A helical minibinder against the sigma factor SigI

The starting design is a 64-residue minibinder that lies against SigI, an RNA polymerase sigma factor from Bacillaceae, through its second and third helices and a short C-terminal tail.

The target, possibly one domain of the protein: MLKRLLKKEEHYLSIEETIALIQKGDKDKENQFIKEYMPFIRKTTSTVCKRYIHAKQDDEFSIALIAFNEAIQQYSPDKGSSFLSFASLVIRRRIIDYIRQEQRRRVTLSMDYTEEYMENMENLAEVEASFKDYELSLEAEYRREEILHLKEQLTGYGITLTEVAEQSPKHTDARENMLEIAKVILAHDHFKTYLNEKKRLPIKKLTEKIDMSRKTIERNRKYIITLCIVLMEDYRYIQEYLKGWIS

The starting binder: MSRRERFEELRQRFESMSPTEAVAEAEEIEEEFEGSDDDEDLEVILFLEDIEADILMALLSRAR

Co-folded model of the target and the binder:
Amino acid sequence: MLKRLLKKEEHYLSIEETIALIQKGDKDKENQFIKEYMPFIRKTTSTVCKRYIHAKQDDEFSIALIAFNEAIQQYSPDKGSSFLSFASLVIRRRIIDYIRQEQRRRVTLSMDYTEEYMENMENLAEVEASFKDYELSLEAEYRREEILHLKEQLTGYGITLTEVAEQSPKHTDARENMLEIAKVILAHDHFKTYLNEKKRLPIKKLTEKIDMSRKTIERNRKYIITLCIVLMEDYRYIQEYLKGWIS
Amino acid sequence: MSRRERFEELRQRFESMSPTEAVAEAEEIEEEFEGSDDDEDLEVILFLEDIEADILMALLSRAR
């Protein structure tokens, strides 16, 4: 039974505790951790690459490895997101960056091949329009990936997009009230911990802190959870779009 | 009817729906394409994901 006890002790560190040790310079734990999570890195890479016809996945996987290591160094539990959730976002952004850099390189090479034609004023306008369209679509791709990541997080709570839509308040005042509830949850570590562990709202204790009926919170609980996730996760493009509301 | 025209008709159809109806329809269609590796099926899935993203952003926003 000694081997069983030793094996059990090897698995008692949380992911977040392991990240903290790695951030302090434990190189052996870093190498072990990356090897252990190789399937996660490969799955995340595959998930993003499916959306791009030209993605071959070999180069993108190398980018994902670098991004995962960056996520290890950058992660902070302060906002309430898990490490794997945060790492997924870092990986997705880096893969999209790589794919879009390859697309930009192809456009630039195509323009160089037609140098004789590029001295024409019409061609200069076409080049500028192409780069502008490229930049605009990039923001949309980042936003789409954040929304898809949000959809995946919601499945961990047993919540579908249809259910979020059903529980979404119609009026702005009601939506602002739900956002205030979400902010209260995330301002208190014990509520944040409960949400992350139980995948539910702590409704009884929450109604003791907020002047709002239990029924109102229950009717909108899936929408409130969605707002909590948006506030906890590193959703740069969602949060930029919603600035002035969630800030 | 061209493929581009069919996607434009689908987009207009989804835009006329309520958010709940549109998401429910998109999720139902996505289930029909589950596990497919066909490029045409993938194109439909990407279109539906764009619709879902637009709806979710609208549900998360407030008008001021």

The binder's third helix sets Ala53, Leu56, Met57, Leu59 and Leu60 against a largely nonpolar target surface that includes Ile147, Leu150, Leu161 and Val230. Nearby, its acidic side chains pair with the target's Arg51, Arg144 and Lys151. The second helix meets target Leu161 and Thr162, and the tail runs past target Thr172, Arg175 and Trp245.

All structures and outcomes here come from computation, not measurement. Each trial mutates the best binder so far, the incumbent, and is judged against it.

Trial 1 makes Ala63Pro in the tail, where the alanine's backbone hydrogen bonds to target Thr172. The binder carrying it is predicted to outperform the starting design and becomes the incumbent. The hydrogen bond goes, but the proline rests against target Lys170, His171, Thr172 and Arg175. Its ring probably supplies more contact surface while stiffening a flexible end.

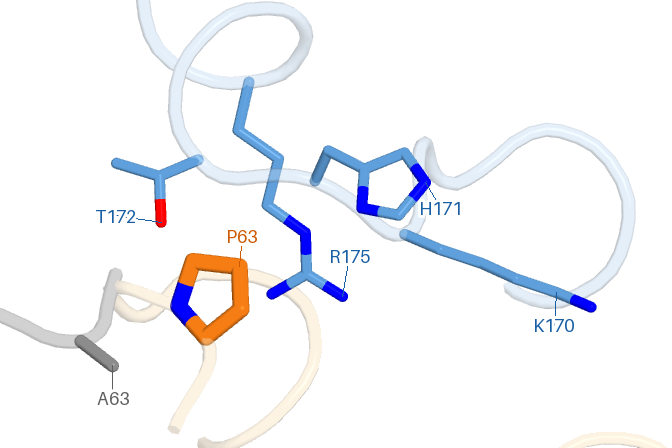
Ala63Pro beside target Lys170, His171, Thr172 and Arg175, with the old side chain gray, the new one orange and target residues blue. Here and below, any dashes link polar atoms that lie close in one sampled model; the text follows the consensus of the predictions, so the two can differ.

Trial 2 makes Asp50Glu, lengthening a third-helix side chain that forms a salt bridge with target Arg144. In the model, this leaves the binder no better or worse, and the incumbent stays. Glutamate touches the arginine without forming the bridge, so that particular pairing seems dispensable when the negative charge remains.

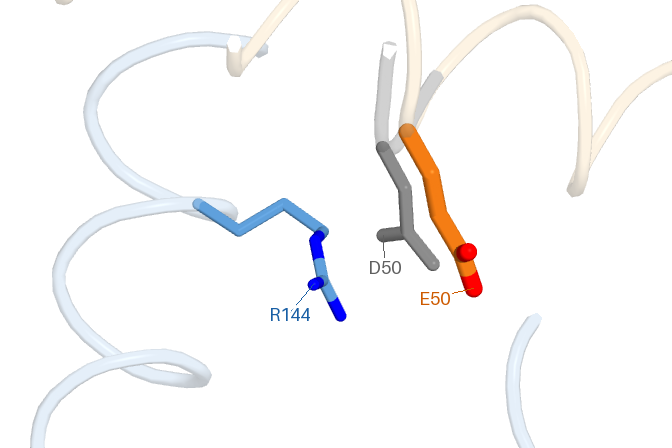
Asp50Glu beside target Arg144.

Trial 3 makes Leu59Val near the end of the third helix. The leucine touches target Ala165, and its backbone hydrogen bonds to target Arg175 and Tyr223. Predicted affinity declines, and the mutation is dropped. Valine keeps these interactions and adds target Ser168, so lost contacts do not explain the result. A shorter, beta-branched side chain may fill the space less well and is generally less suited to a helix.

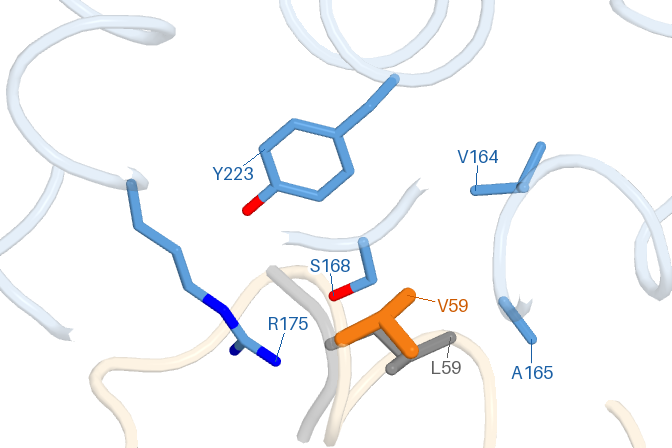
Leu59Val among target Val164, Ala165, Ser168, Arg175 and Tyr223.

Trial 4 combines Leu59Val with Ala53Leu, replacing a small third-helix residue that rests on target Ile147. This binder is predicted to fall far short of the incumbent and is discarded. Leu53 reaches target Arg144 as well as Ile147, Val59 sits as before, and binder Met57 loses touch with target Leu242. The decline exceeds that of Leu59Val alone, suggesting that bulk at position 53 adds a cost.

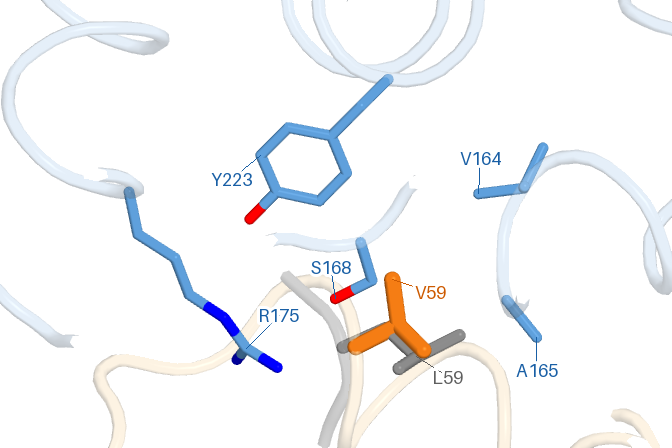
Leu59Val, as modelled alongside Ala53Leu, near target Ala165, Ser168, Arg175 and Tyr223.

Trial 5 pairs Leu59Val with Arg62Pro, at a tail position that leans on target Trp245. In the model, the pair weakens binding and is not kept. Proline maintains the tryptophan contact, while valine touches target Ala165, Ser168 and Tyr223. Leu59Val could account for the decline by itself, so little is learned about the proline.

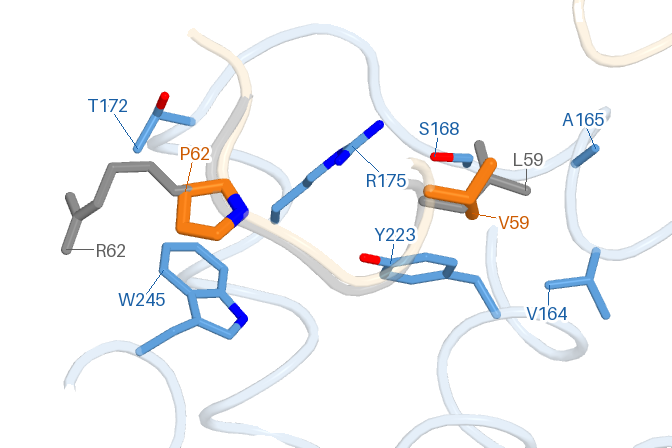
Leu59Val and Arg62Pro near target Ala165, Ser168, Tyr223 and Trp245.

Trial 6 makes Thr20Val in the second helix, where threonine touches target Ala165, and Leu46Gln in the third, where leucine lies against target Arg51. Predicted affinity holds steady, and the incumbent stays. Val20 extends its contact to target Glu166, and Gln46 adds a hydrogen bond to the backbone of target Arg51. Binder Ala24 loses contact with target Thr162, so small gains and losses may cancel.

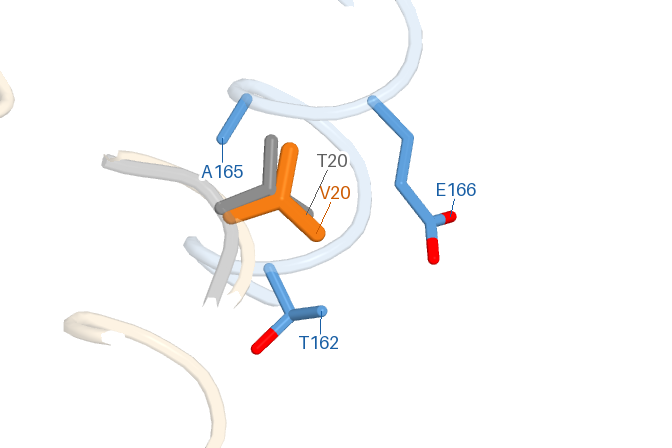
Thr20Val near target Thr162, Ala165 and Glu166.

Trial 7 tests Ala53Leu alone, at the alanine facing target Ile147. The variant is predicted to underperform the incumbent and is set aside. Leucine again touches both Ile147 and Arg144 of the target. The helix probably approaches so closely here that a methyl group is enough and a larger side chain crowds the fit.

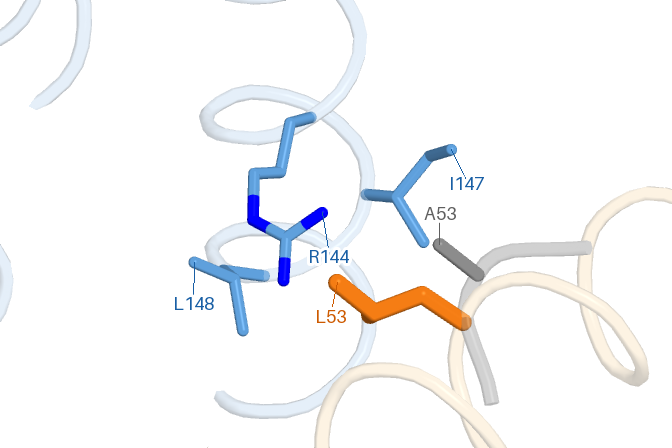
Ala53Leu beside target Arg144, Ile147 and Leu148.

Trial 8 makes Asp50Arg, reversing the charge paired with target Arg144, and Pro63Gln, replacing the ring that rests on target Lys170, His171, Thr172 and Arg175. In the model, binding becomes far worse, and neither mutation is kept. Arg50 finds a salt bridge with target Glu141 but brings positive charge close to Arg144. Gln63 gives up the proline's contacts and touches target Ala165 instead. Repulsion and a displaced tail are both plausible causes, and the trial cannot separate them.

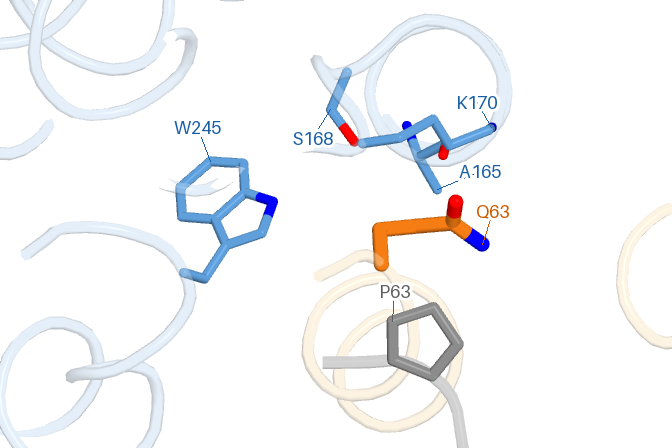
Pro63Gln near target Ala165, Ser168, Lys170 and Trp245, with the old binder laid onto the new pose.

Trial 9 combines Thr20Val, next to target Ala165, with Val23Ser, where the second helix rests on target Leu161 and Thr162. Predicted affinity improves, and this variant becomes the incumbent. Serine keeps valine's contacts and hydrogen bonds to target Thr162, while Val20 again reaches target Glu166. Along the third helix, binder Glu52 and Leu56 settle against target Lys151, and Ile55 against target Leu161. A small polar residue at 23 may let both helices seat more closely, although neither mutation is tested alone.

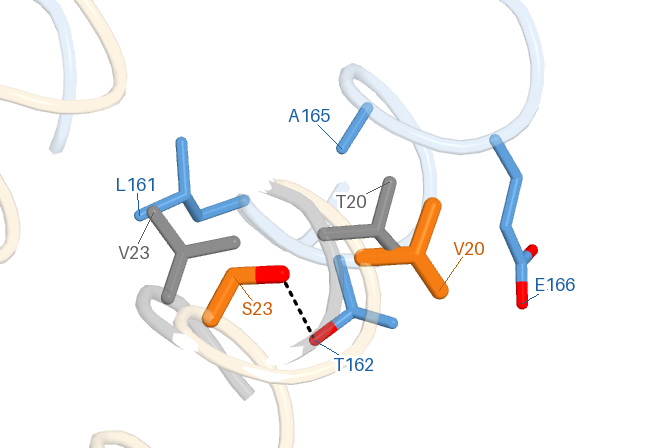
Val23Ser and Thr20Val beside target Leu161, Thr162, Ala165 and Glu166.

Trial 10 brings together Leu46Gln and Arg62Pro, whose original residues touch target Arg51 and Trp245 respectively. The resulting binder is predicted to outperform the incumbent and replaces it. Gln46 trades nonpolar contact for a hydrogen bond to the backbone of target Arg51, and Pro62 stays against the tryptophan. That bond could help, as could a tail stiffened by consecutive prolines, but the gain can be assigned only to the pair.

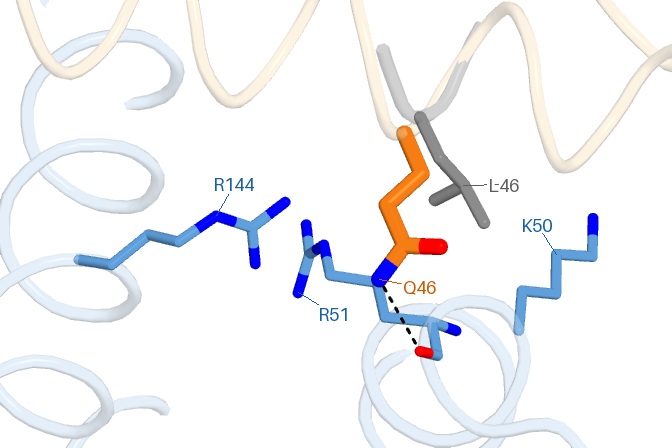
Leu46Gln near target Lys50, Arg51 and Arg144.

Trial 11 makes Glu27Leu and Ile55Trp. The glutamate, in the second helix, hydrogen bonds to target Thr162 and the backbone of target Leu161, while the isoleucine touches that same leucine. In the model, the pair leaves the binder far worse, and it is discarded. Leu27 cannot make those bonds and only grazes target Lys151. Trp55 spans target Leu161 and Ala165, while binder Val20 and Ser23 lose contacts with this stretch. The missing bonds, the bulky ring or both may loosen the second helix.

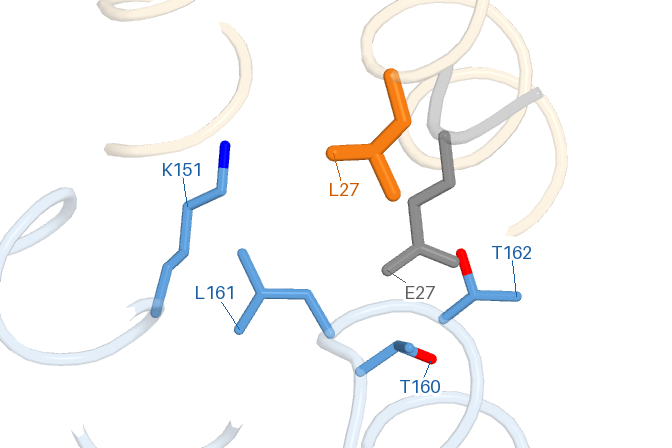
Glu27Leu near target Lys151, Thr160, Leu161 and Thr162.

Trial 12 makes Ala26Met and Glu31Ala, at second-helix positions with no lasting contact with the target. Predicted affinity declines sharply, and the incumbent stays. Neither new residue engages the target either, though binder Glu27 loses its bond to the backbone of target Leu161. The contacts hardly explain so large a drop, which may reflect a change in how the binder's own helices fit together.

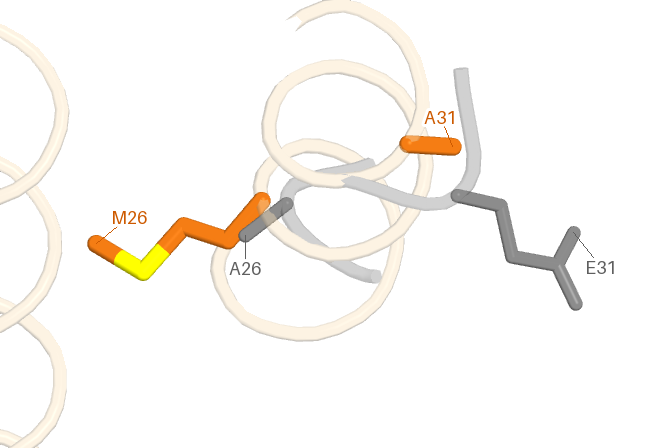
Ala26Met and Glu31Ala, with no target residue close enough to be drawn.

Trial 13 makes Asp50Phe and Glu52Tyr, replacing third-helix residues that form salt bridges with target Arg144 and Lys151 respectively. This binder is predicted to fall well below the incumbent and is dropped. The rings touch the same target residues as the acids did, but both bridges are gone. Since Asp50Glu loses its bridge without evident cost, the likelier causes are the lost negative charge, the broken Lys151 pairing or the added bulk.

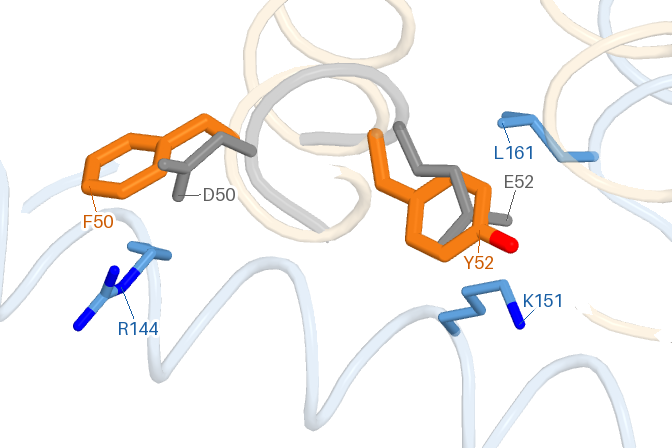
Glu52Tyr and Asp50Phe beside target Arg144, Lys151 and Leu161.

Trial 14 returns to Leu59Val in the present incumbent, where the leucine touches target Val164 and Ala165. In the model, binding weakens, and leucine is retained. Valine preserves the backbone bonds to target Arg175 and Tyr223 but exchanges contact with target Val164 for Ser168. This supports the inference that leucine's longer shape suits the site better.

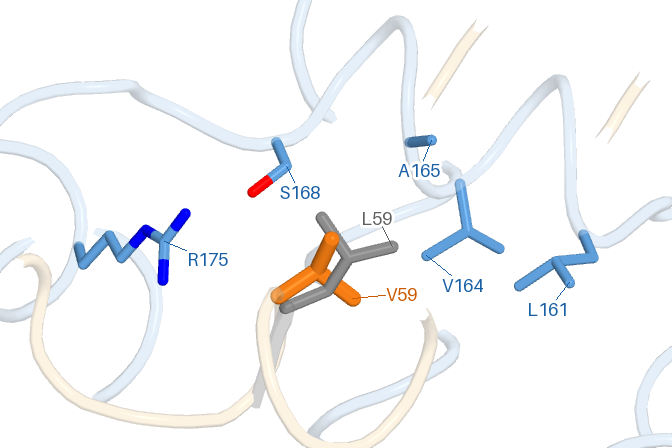
Leu59Val among target Leu161, Val164, Ala165, Ser168 and Arg175.

Trial 15 combines Ala24Arg, at a second-helix residue with a backbone hydrogen bond to target Thr162, with Asp50Glu, opposite target Arg144. Predicted affinity holds steady, so the incumbent remains. Arg24 keeps the backbone bond and adds a salt bridge with target Glu166, while Glu50 again forfeits the bridge to Arg144. Such pairings may be worth little if water competes for the charges.

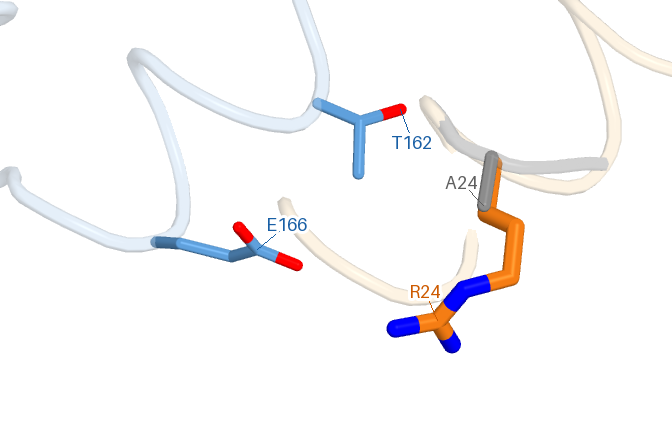
Ala24Arg beside target Thr162 and Glu166.

Trial 16 makes Ser23Asn and Leu56Ser. The serine hydrogen bonds to target Thr162, and the leucine sits among target Ile147, Leu150, Lys151 and Leu161. The variant is predicted to bind far worse than the incumbent and is discarded. The model cannot place it reliably on the target, so no new contacts can be described. Losing a central hydrophobic side chain is a plausible cause, though the larger residue at 23 may contribute.

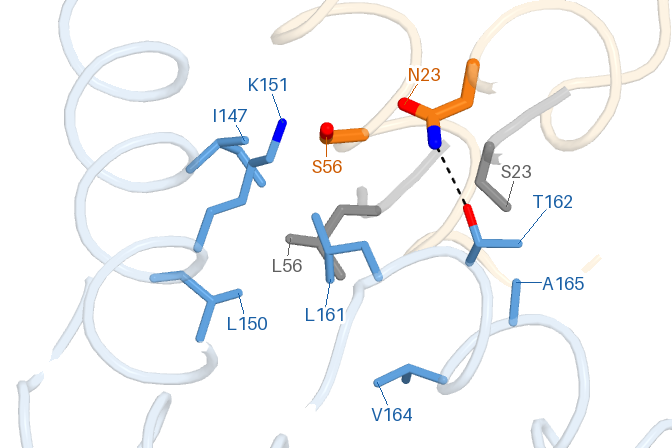
Leu56Ser and Ser23Asn with target Ile147, Leu150, Lys151, Leu161 and Thr162.

The best design overall is the one from trial 10, carrying Thr20Val, Val23Ser, Leu46Gln, Arg62Pro and Ala63Pro. It is predicted to bind far better than the starting design, and its interface is modelled with confidence.

Its sequence: MSRRERFEELRQRFESMSPVEASAEAEEIEEEFEGSDDDEDLEVIQFLEDIEADILMALLSPPR

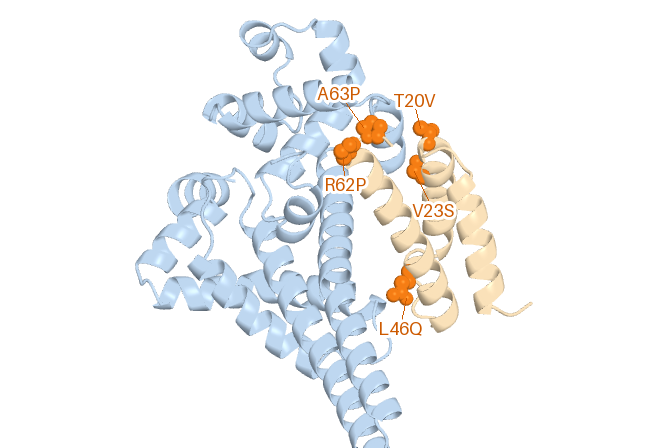
The final complex, with the target pale blue, the binder pale orange and side chains that differ from the start as orange spheres.

Against SigI, the predictions favor a helix with a closely fitted nonpolar face: a small alanine at binder position 53 against target Ile147, leucine at 56 among target Ile147, Leu150 and Leu161, and leucine at 59 against target Val164 and Ala165. Binder Met57 and Leu60 complete this face but were never varied. Around it, the favored designs keep acidic residues at 50 and 52, facing target Arg144 and Lys151, and hydrogen-bonding Ser23 and Glu27 at target Leu161 and Thr162. Proline at 63, beside target Lys170 and His171, is the one gain isolated by a single mutation, while Val20, Ser23, Gln46 and Pro62 are supported only in pairs.

The predictions most clearly disfavor leucine at binder position 53 and valine at 59. On the weaker evidence of paired mutations, they also discourage positive charge at 50, aromatic rings at 50, 52 or 55, a nonpolar residue at 27 and a small polar one at 56. Even positions 26 and 31, which do not touch the target, cannot be assumed free to change.